The target is the ATP-binding component of a bacterial leucine/isoleucine/valine ABC transporter.

Target sequence: MAHHPSDSGLRLKVEHIKKYFGTFPAVDDVSFEVRHGEVMAIIGPNGAGKTTVFNVLSGHMKPTSGHIYLDNVDIAGQKPHKVARLGIGRAFQTTNIFPSLTVLENVLSAVHTANRHTYRVWGLSERSVRKEAEHLLSLVNLTEHHGFPAGALSHGDQRALEIALALATSPKVLLLDEPTAGMSPYETQQTVELVRRIVAAQGLTVVLSEHDMEVVFGLADRITVMEAGRVLARGTPQEIRENPAVQRAYLGE

Starting nanobody, numbered sequentially along the chain: QVQLQESGGGLVQPGGSLRLSCAASGLTVYDANMGWFRQAPGKEREFVAMIIRGSTFTDYADSVKGRFTISRDNGKNTVYLQMDSLKPEDTAVYYCAANYPAVDSDEPDGYKVSWGQGTQVTVSS

This is the structural model for those sequences.
């Protein structure tokens, strides 16, 4: 697998993905591209197909047809554990936190599992695992909470922990399922700043889904708008803000 | 096919500096766990430094911490080991290594390891 990241540009290429449940087209010919280091938001009303797209990207569902190229390797139809190993990480779909374990114990477990082969083959100690876990906690500003039971964290800090767990897999692309869903305006602002900080610090490629258009306008480099299983529009935040068809879809009831 | 080519080794006086390079083809250095190892005559190969794929996390052997710095240049697809304050005990063949997931791996966990051929570093006392 050879490529040159400085000039190529594409980290993820989704081509003509369809997912039918019987005759129902939950996703019906969706295509988009994500560049290295880009934040792409997928937005749309409930039922637009966003979650189905994420399930197909992460290997939790096999697409009916189409292709998904991660650095030119087609991962469509691969099982979730293999997709994760190849570089798709995902947070906020379900809670992956062990509430009775400490924050540090949660991250140690994730690092150990994700880097088991490298640490084993290179003969590295549990000290290296702990150092990586502590690094991940610092990225999400949870260093001072390392000894707290994870279940005792605030909702915002649990979100931060979930991101750290996903980052432990060293993803090429991080998928974020509605990172601000169910949050107060204050919690939403804190989560957006967390995501922005991590993207900047790591140069991370992100695909996120959101219902709230205003959340994504300050965060995303590009937006894909979905409606009824299809792409309604794609563009920069400014282009999407000014798109009458998009505004109608969100007002449309 | 993954190939790793080390360069930058040589003879240096104690207290001197060298910068090793590891140019990669067949993989992207940002997307692999990259490491430096060394082997002195009659000794086992030992870990020196690593940088984790897709991350800014680095780690070092205690014997080189504070003196050596691993980095990567994604534009040149190259990993570096800056070695400062060199000591005679740093004398060894230095190897670049990459550990990465691959669809064609024969390993149960889907990972492969690739090694460079090594570059000699000699610190003359």
């Amino acid at each position: 697998m050879a490529h040159h990241p400085s000039d190529s540009g594409l980290r993820l290429k989704v081509e003509h993905i369809k997912k039918y449940f019987g005759t129902f087209p939950a996703v019906d010919d969706v295509s988009f591209e994500v560049r290295h280091g880009e934040v792409m938001a997928i937005i749309g009303p409930n039922g637009a197909g966003k979650t189905t797209v994420f399930n197909v990207l992460s290997g939790h569902m096999k697409p009916t047809s189409g292709h998904i190229y991660l650095d030119n390797v087609d991962i469509a139809g691969q099982k979730p554990h293999k997709v994760a190993r190849l570089g798709i990480g995902r947070a906020f779909q379900t809670t992956n936190i062990f509430p009775s374990l400490t924050v540090l114990e949660n991250v140690l477990s994730a690092v150990h599992t994700a880097n088991r082969h490298t640490y084993r083959v290179w003969g590295l100690s549990e000290r290296s695992v702990r150092k990586e876990a502590e690094h991940l906690l610092s990225l999400v500003n949870l260093t001072e909470h390392h000894g707290f039971p994870a279940g005792a964290l605030s909702h915002g800090d649990q979100r931060a922990l979930e991101i750290a767990l996903a980052l432990a897999t060293s993803p090429k692309v991080l998928l974020l399922d509605e990172p601000t869903a169910g949050m107060s305006p204050y919690e939403t602002q804190q989560t957006v700043e967390l995501v922005r900080r991590i993207v900047a610090a790591q140069g991370l490629t992100v695909v996120l889904s959101e219902h709230d258009m205003e959340v994504v306008f300050g965060l995303a480099d590009r937006i894909t708008v979905m409606e009824a299983g299809r792409v309604l529009a794609r563009g920069t935040p400014q282009e999407i803000r000014e798109n009458p068809a998009v505004q109608r879809a969100y007002l449309g009831e | 096919q993954v190939q790793l080519q080390e360069s930058g080794g040589g003879l240096v006086q104690p207290g001197g500096s060298l910068r090793l390079s590891c140019a990669a083809s067949g993989l992207t250095v940002y997307d692999a766990n990259m490491g430096w190892f060394r082997q002195a005559p009659g000794k086992e190969r030992e870990f020196v430094a690593m940088i984790i794929r897709g991350s800014t996390f680095t780690d070092y052997a205690d014997s080189v911490k504070g003196r050596f710095t691993i980095s990567r240049d994604n534009g040149k697809n190259t990993v570096y080991l800056q070695m400062d304050s060199l000591k005679p005990e740093d004398t060894a063949v230095y190897y670049c290594a990459a550990n990465y997931p691959a669809v064609d791996s024969d390993e149960p966990d889907g990972y492969k390891v690739s090694w460079g051929q090594g570059t000699q570093v000699t610190v003359s006392s």

All structures and effects on binding described here come from computation, not from experiment.

The first trial, T56I in the binder's CDR2, underperforms the starting design in silico by a wide margin. T56 hydrogen-bonds to the target's H135 and Q202, which an isoleucine side chain cannot do. The variant has no reliable pose, however, so it is unclear whether those bonds or something else explains the drop. The starting design remains the parent.

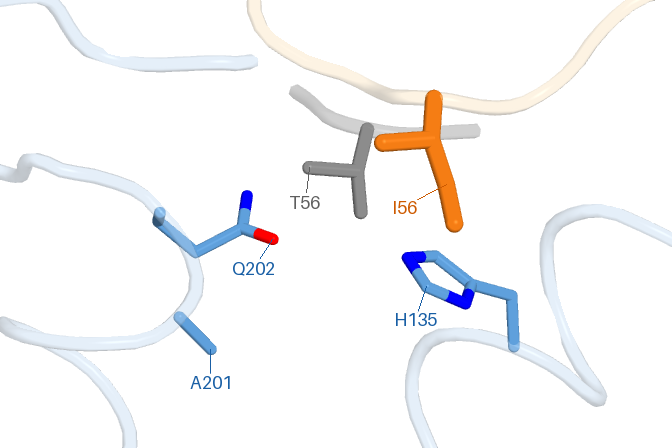
T56I beside the target's H135, A201 and Q202, with the old side chain in gray, the new one in orange and target residues in blue. Only one of the repeated predictions is pictured each time, with dashes for its possible hydrogen bonds; only those that persist from model to model count as bonds in the text.

With D31Q in CDR1, predicted affinity is far lower. In the parent, D31 forms a salt bridge with the target's R11 and rests against K172, although the target's acidic D71 is also close. Glutamine stays polar but gives up the charge, and the complex can no longer be modelled with confidence. Attraction to the basic residues probably outweighs repulsion from D71.

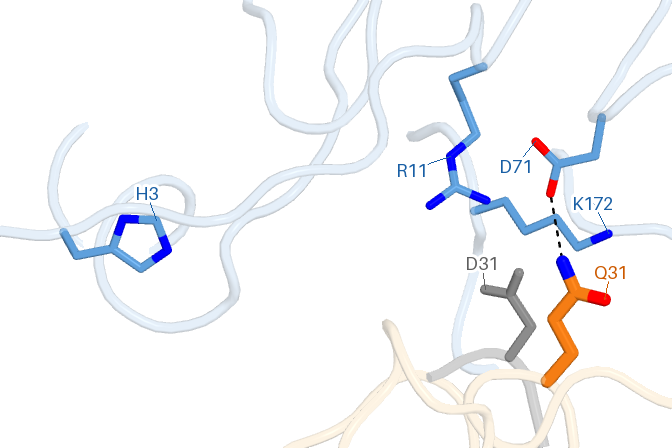
D31Q with the target's R11, D71 and K172.

G26Y+D31H is likewise expected to be a much weaker binder. The binder's G26 has no lasting contact with the target, while histidine at 31 again removes the carboxylate that pairs with R11. No dependable pose emerges. The result is consistent with a need for negative charge at 31, though the tyrosine may do harm of its own.

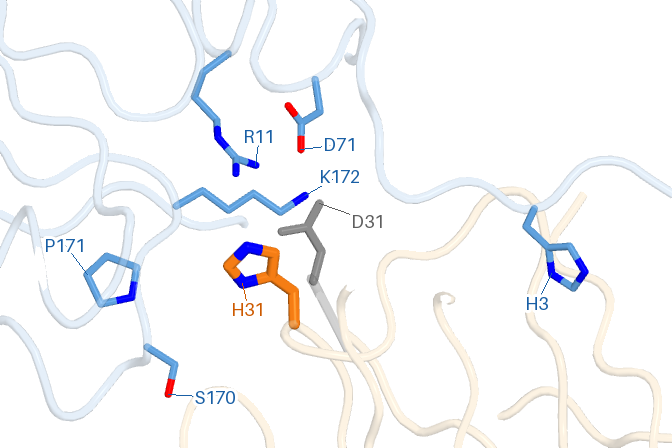
D31H with the target's R11, D71, S170 and K172.

G54N, in CDR2, comes out ahead in the prediction. The glycine only grazes the target's Q202, whereas asparagine hydrogen-bonds to the backbone of S170 and lies against P171 and K172. The binder's neighboring R53 loses its own backbone bond to S170, but the exchange appears worthwhile, probably because a small polar side chain fills unused space along this target loop. G54N becomes part of the parent.

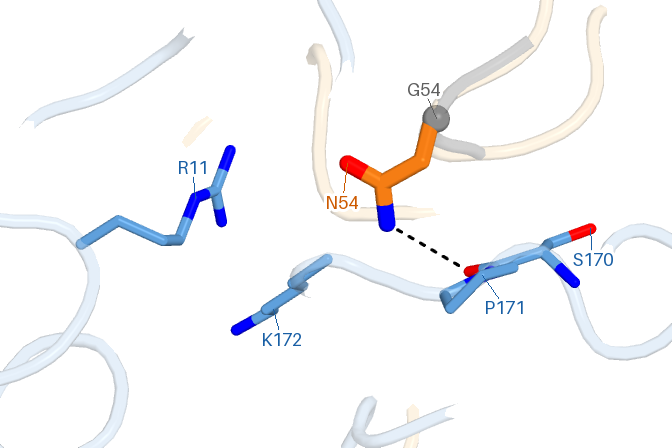
G54N with the target's R11, S170, P171 and K172.

N33V in CDR1 is computed to be unfavorable. The binder's N33 hydrogen-bonds to the target's T118 and packs against both T118 and W122. Valine keeps only the contact with W122. Even beside a large aromatic ring, this position seems to need a polar group that can engage the threonine.

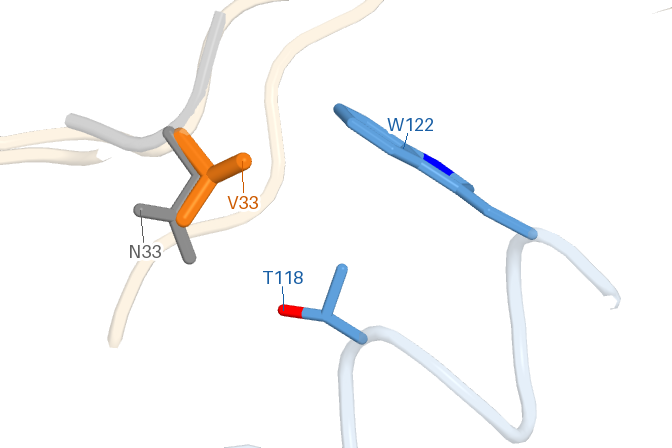
N33V with the target's T118 and W122.

Predicted affinity falls sharply with G35R. The binder's G35 sits at the edge of contact with the target's W122, and arginine reaches both that residue and T118. In exchange, the binder's N33 loses its packing against both, and M50 loses W122. The long, charged side chain probably crowds a space that the tryptophan already fills well.

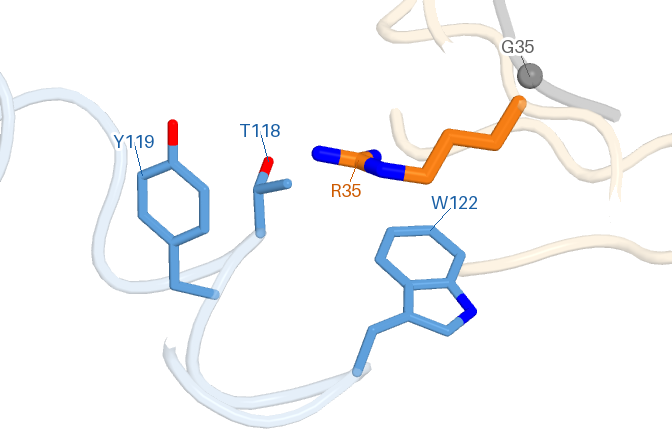
G35R with the target's T118, Y119 and W122.

V113D, in CDR3, outperforms the parent in silico. Valine merely brushes the target's V121 and W122, while aspartate hydrogen-bonds to H117 and W122. Both rings carry nitrogens that can donate a hydrogen bond, so a carboxylate plausibly suits them better than a hydrophobic group at the limit of its reach. Elsewhere, the backbone of the binder's V103 gains a bond to the target's K82, and that of D109 loses one to R85. The edit is carried forward.

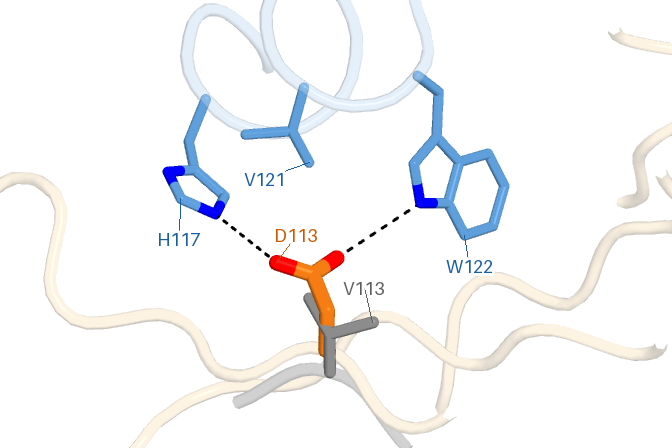
V113D with the target's H117, V121 and W122.

F57W in CDR2 is expected to give a weaker binder. Tryptophan lies against the same helical target residues as phenylalanine, K131, E132 and H135, so the larger ring finds no new partner. The binder's T56 loses its bonds to the target's Q202 and V103 its bond to K82, although D109 regains R85. The extra bulk may disturb how the binder sits.

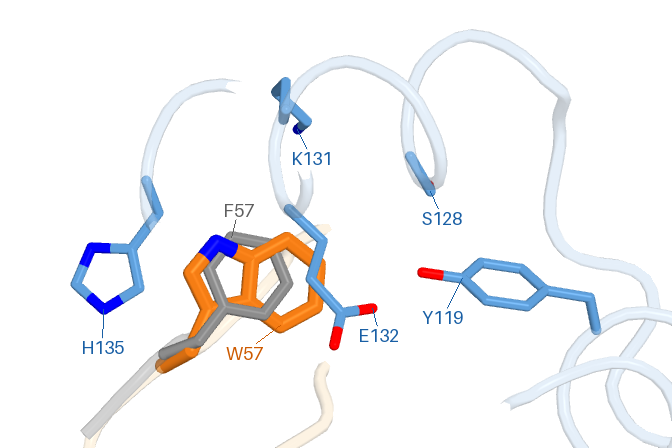
F57W with the target's K131, E132 and H135.

F57R+Y111A comes out far behind in the prediction. Arginine makes a salt bridge with the target's E132 and a hydrogen bond to H135, but no longer packs on K131. In CDR3, alanine gives up the contacts that Y111 makes with the target's R85 and H117. The whole binder shifts, separating its Y30 from Q202, D31 from R11 and N33 from W122. Either edit could be responsible, and the new salt bridge does not make up for the disruption.

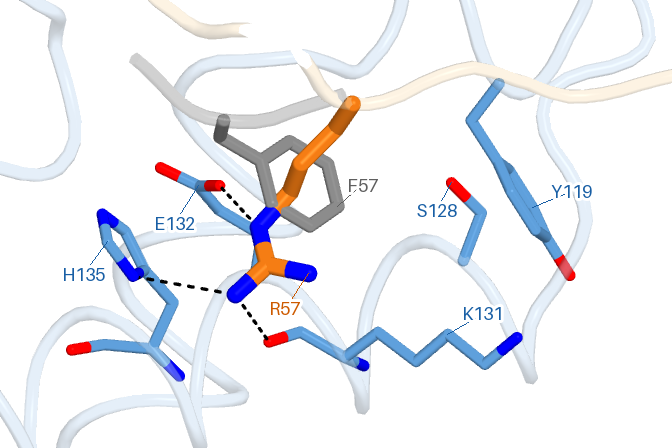
F57R with the target's S128, K131, E132 and H135.

For D59Q+D106Q, predicted affinity is lower. In CDR2, glutamine at 59 keeps a hydrogen bond to the target's S128 and adds bonds to its backbone and to Y119, but forfeits the salt bridge with K131. In CDR3, glutamine at 106 loses the salt bridge with the target's K82 and finds no stable replacement. The added neutral bonds apparently do not repay the lost charge pairs, though the cost cannot be divided between the edits.

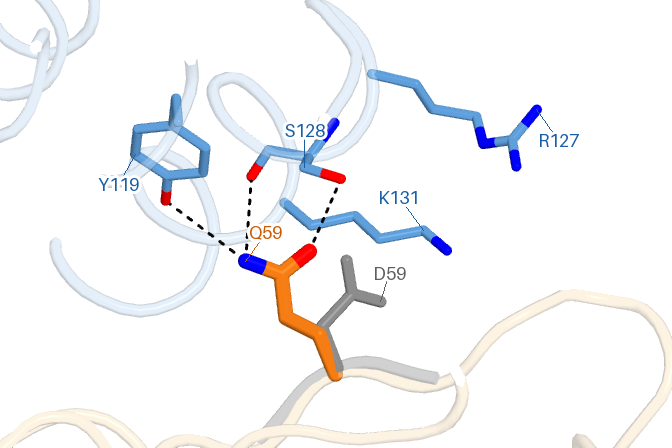
D59Q with the target's Y119, S128 and K131.

G35T underperforms in silico. Threonine packs against the target's W122, as the binder's D113 now does too, but N33 and M50 both lose their hold on that ring. Arginine at 35 causes the same losses. Since a small, neutral residue reproduces them, the likely problem is the space a side chain takes up here, more than its charge.

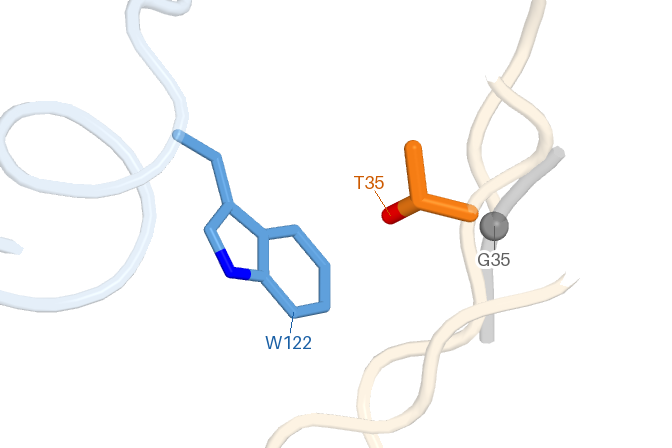
G35T with the target's W122.

G110L, in CDR3, is computed to be unfavorable. The backbone of G110 hydrogen-bonds to the target's R85, whereas leucine loses that bond and hardly reaches the arginine. The binder's V103 also loses its backbone bond to the target's K82. Glycine may permit a loop shape that leucine cannot easily adopt.

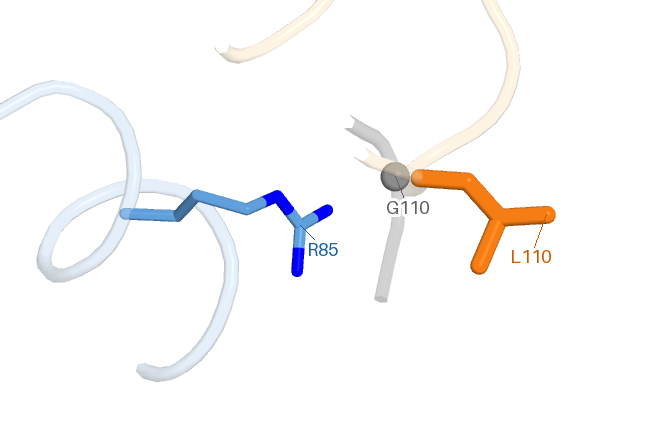
G110L with the target's R85.

D106W comes out behind the parent in the prediction. The salt bridge to the target's K82 disappears, and the tryptophan makes no persistent contact in its place. The binder's T56 also loses its backbone bond to the target's Q202. With position 59 untouched this time, the trial suggests that the aspartate at 106 is useful in its own right.

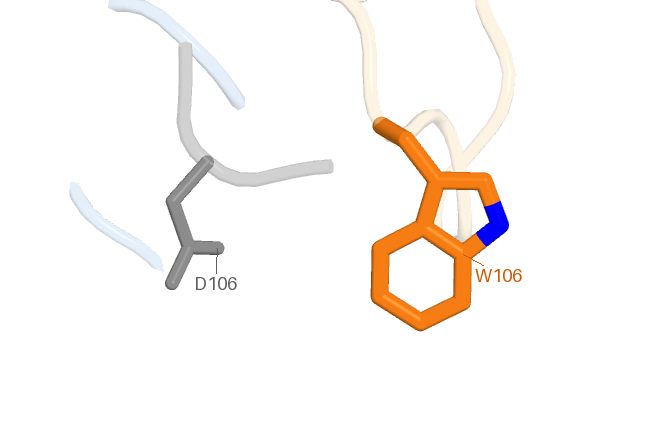
D106W, with the old binder laid onto the new pose and no target residue near enough to draw.

A102D+Y111W, both in CDR3, is expected to be a stronger binder. Tryptophan keeps the tyrosine's packing against the target's R85 and H117, and its broader ring may cover them better. Aspartate at 102 loses the alanine's backbone bond to R85 and scarcely contacts it, while the binder's S105 gains a backbone bond to K82. A negative charge could also suit this basic patch from a distance, but neither edit is tested alone, so neither can take the credit. Both join the parent.

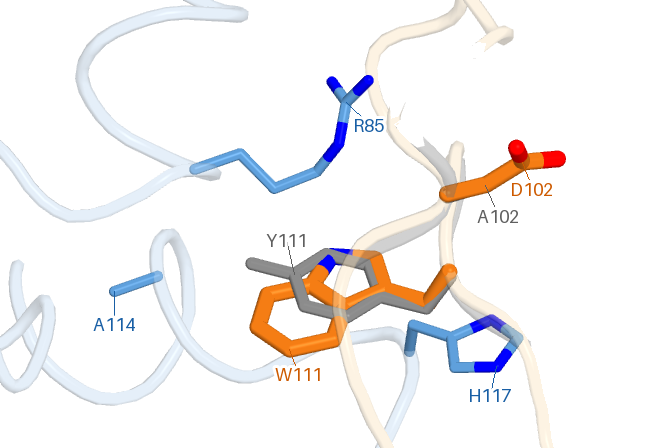
Y111W and A102D with the target's R85, A114 and H117.

T56Y leaves predicted affinity about the same. The threonine's hydrogen bonds to the target's H135 and Q202 give way to packing of the tyrosine against Q202. Those bonds are therefore dispensable in this parent, and their loss alone is an unlikely explanation for the T56I result. The contacts do not show why tyrosine is tolerated when isoleucine, tried on the starting design, is not. The parent keeps T56.

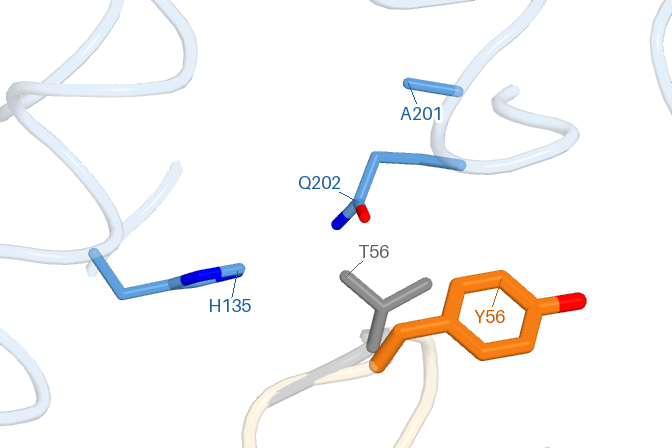
T56Y with the target's H135, A201 and Q202.

E107D in CDR3 performs on a par with the parent in silico. Either residue bonds to the target's R85 through its backbone, which probably explains why shortening the side chain matters little. The binder's P108 gains packing against the target's H81, and D109 a salt bridge with R116, without a clear computed benefit. The edit is not kept.

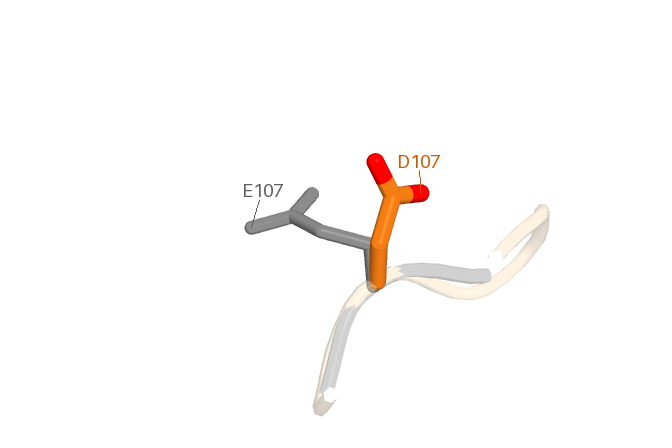
E107D, with no target residue near enough to draw.

With G35S+N99Y, predicted affinity is lower. Serine at 35 packs against the target's W122. In CDR3, tyrosine at 99 spreads across the target's H117, T118, V121 and W122 but loses the asparagine's hydrogen bond to T118, and the binder's D113 loses its bond to W122. The pair seems to trade well-placed polar bonds for bulk in a tight site, although the share of each edit is unknown.

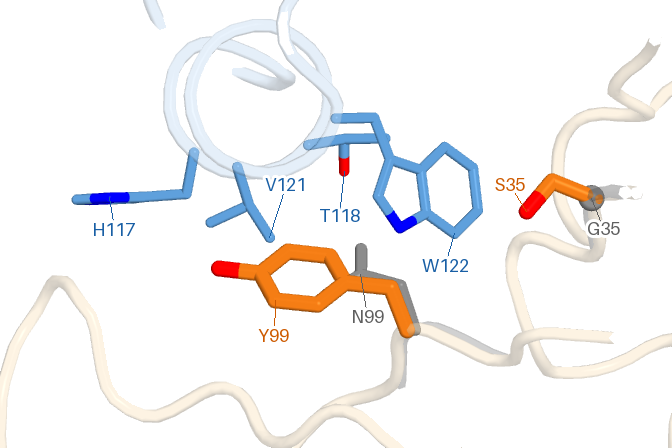
N99Y and G35S with the target's H117, T118, V121 and W122.

The best design overall carries G54N+A102D+Y111W+V113D. It comes out far ahead of the starting nanobody in the prediction, and its interface is modelled with confidence.

Final sequence: QVQLQESGGGLVQPGGSLRLSCAASGLTVYDANMGWFRQAPGKEREFVAMIIRNSTFTDYADSVKGRFTISRDNGKNTVYLQMDSLKPEDTAVYYCAANYPDVDSDEPDGWKDSWGQGTQVTVSS

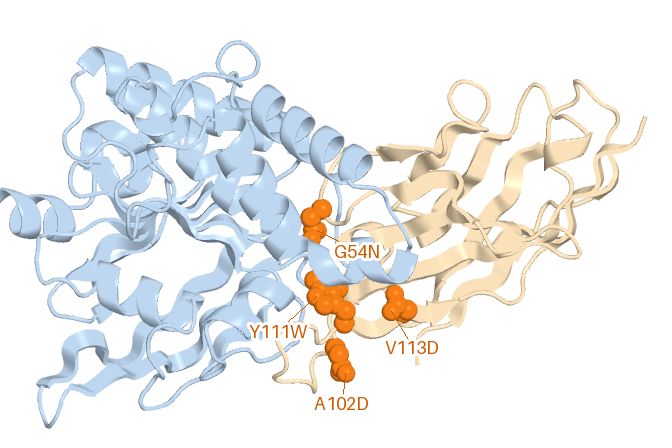
The whole final complex, with the target in pale blue, the binder in pale orange and side chains that differ from the start as orange spheres.

Against this target, the predictions favor a close fit around its W122 and T118. The binder's F37, M50 and A97 pack against the tryptophan, while F47 and M50 cover the target's nearby L124. Small polar side chains complete the site, with the binder's N33 and N99 bonding to T118 and D113 to H117 and W122. Position 35 is best left as glycine, since every variant with a side chain there is computed to be worse.

Around that center, the predictions favor acidic binder residues opposite basic target residues: D31 against R11 and K172, D106 against K82 and, on less direct evidence, D59 against K131. CDR3 also holds the target's K82 and R85 through its backbone. It fares best with glycine at 110 and an aromatic ring at 111 against R85 and H117, with tryptophan supported only together with D102. In CDR2, the preferred residues are asparagine at 54 for the target's S170 loop and phenylalanine at 57 for the helix bearing K131 and H135. Binder position 56 accepts threonine or tyrosine, and 107 either acidic residue.

The changes to avoid, on these predictions, are isoleucine at 56, removing the paired negative charges, replacing the polar groups beside the target's T118 with hydrophobic ones, and adding bulk that displaces existing contacts. Several unfavorable variants make new contacts of their own, so judge each edit by what its neighbors lose as well as by what it gains.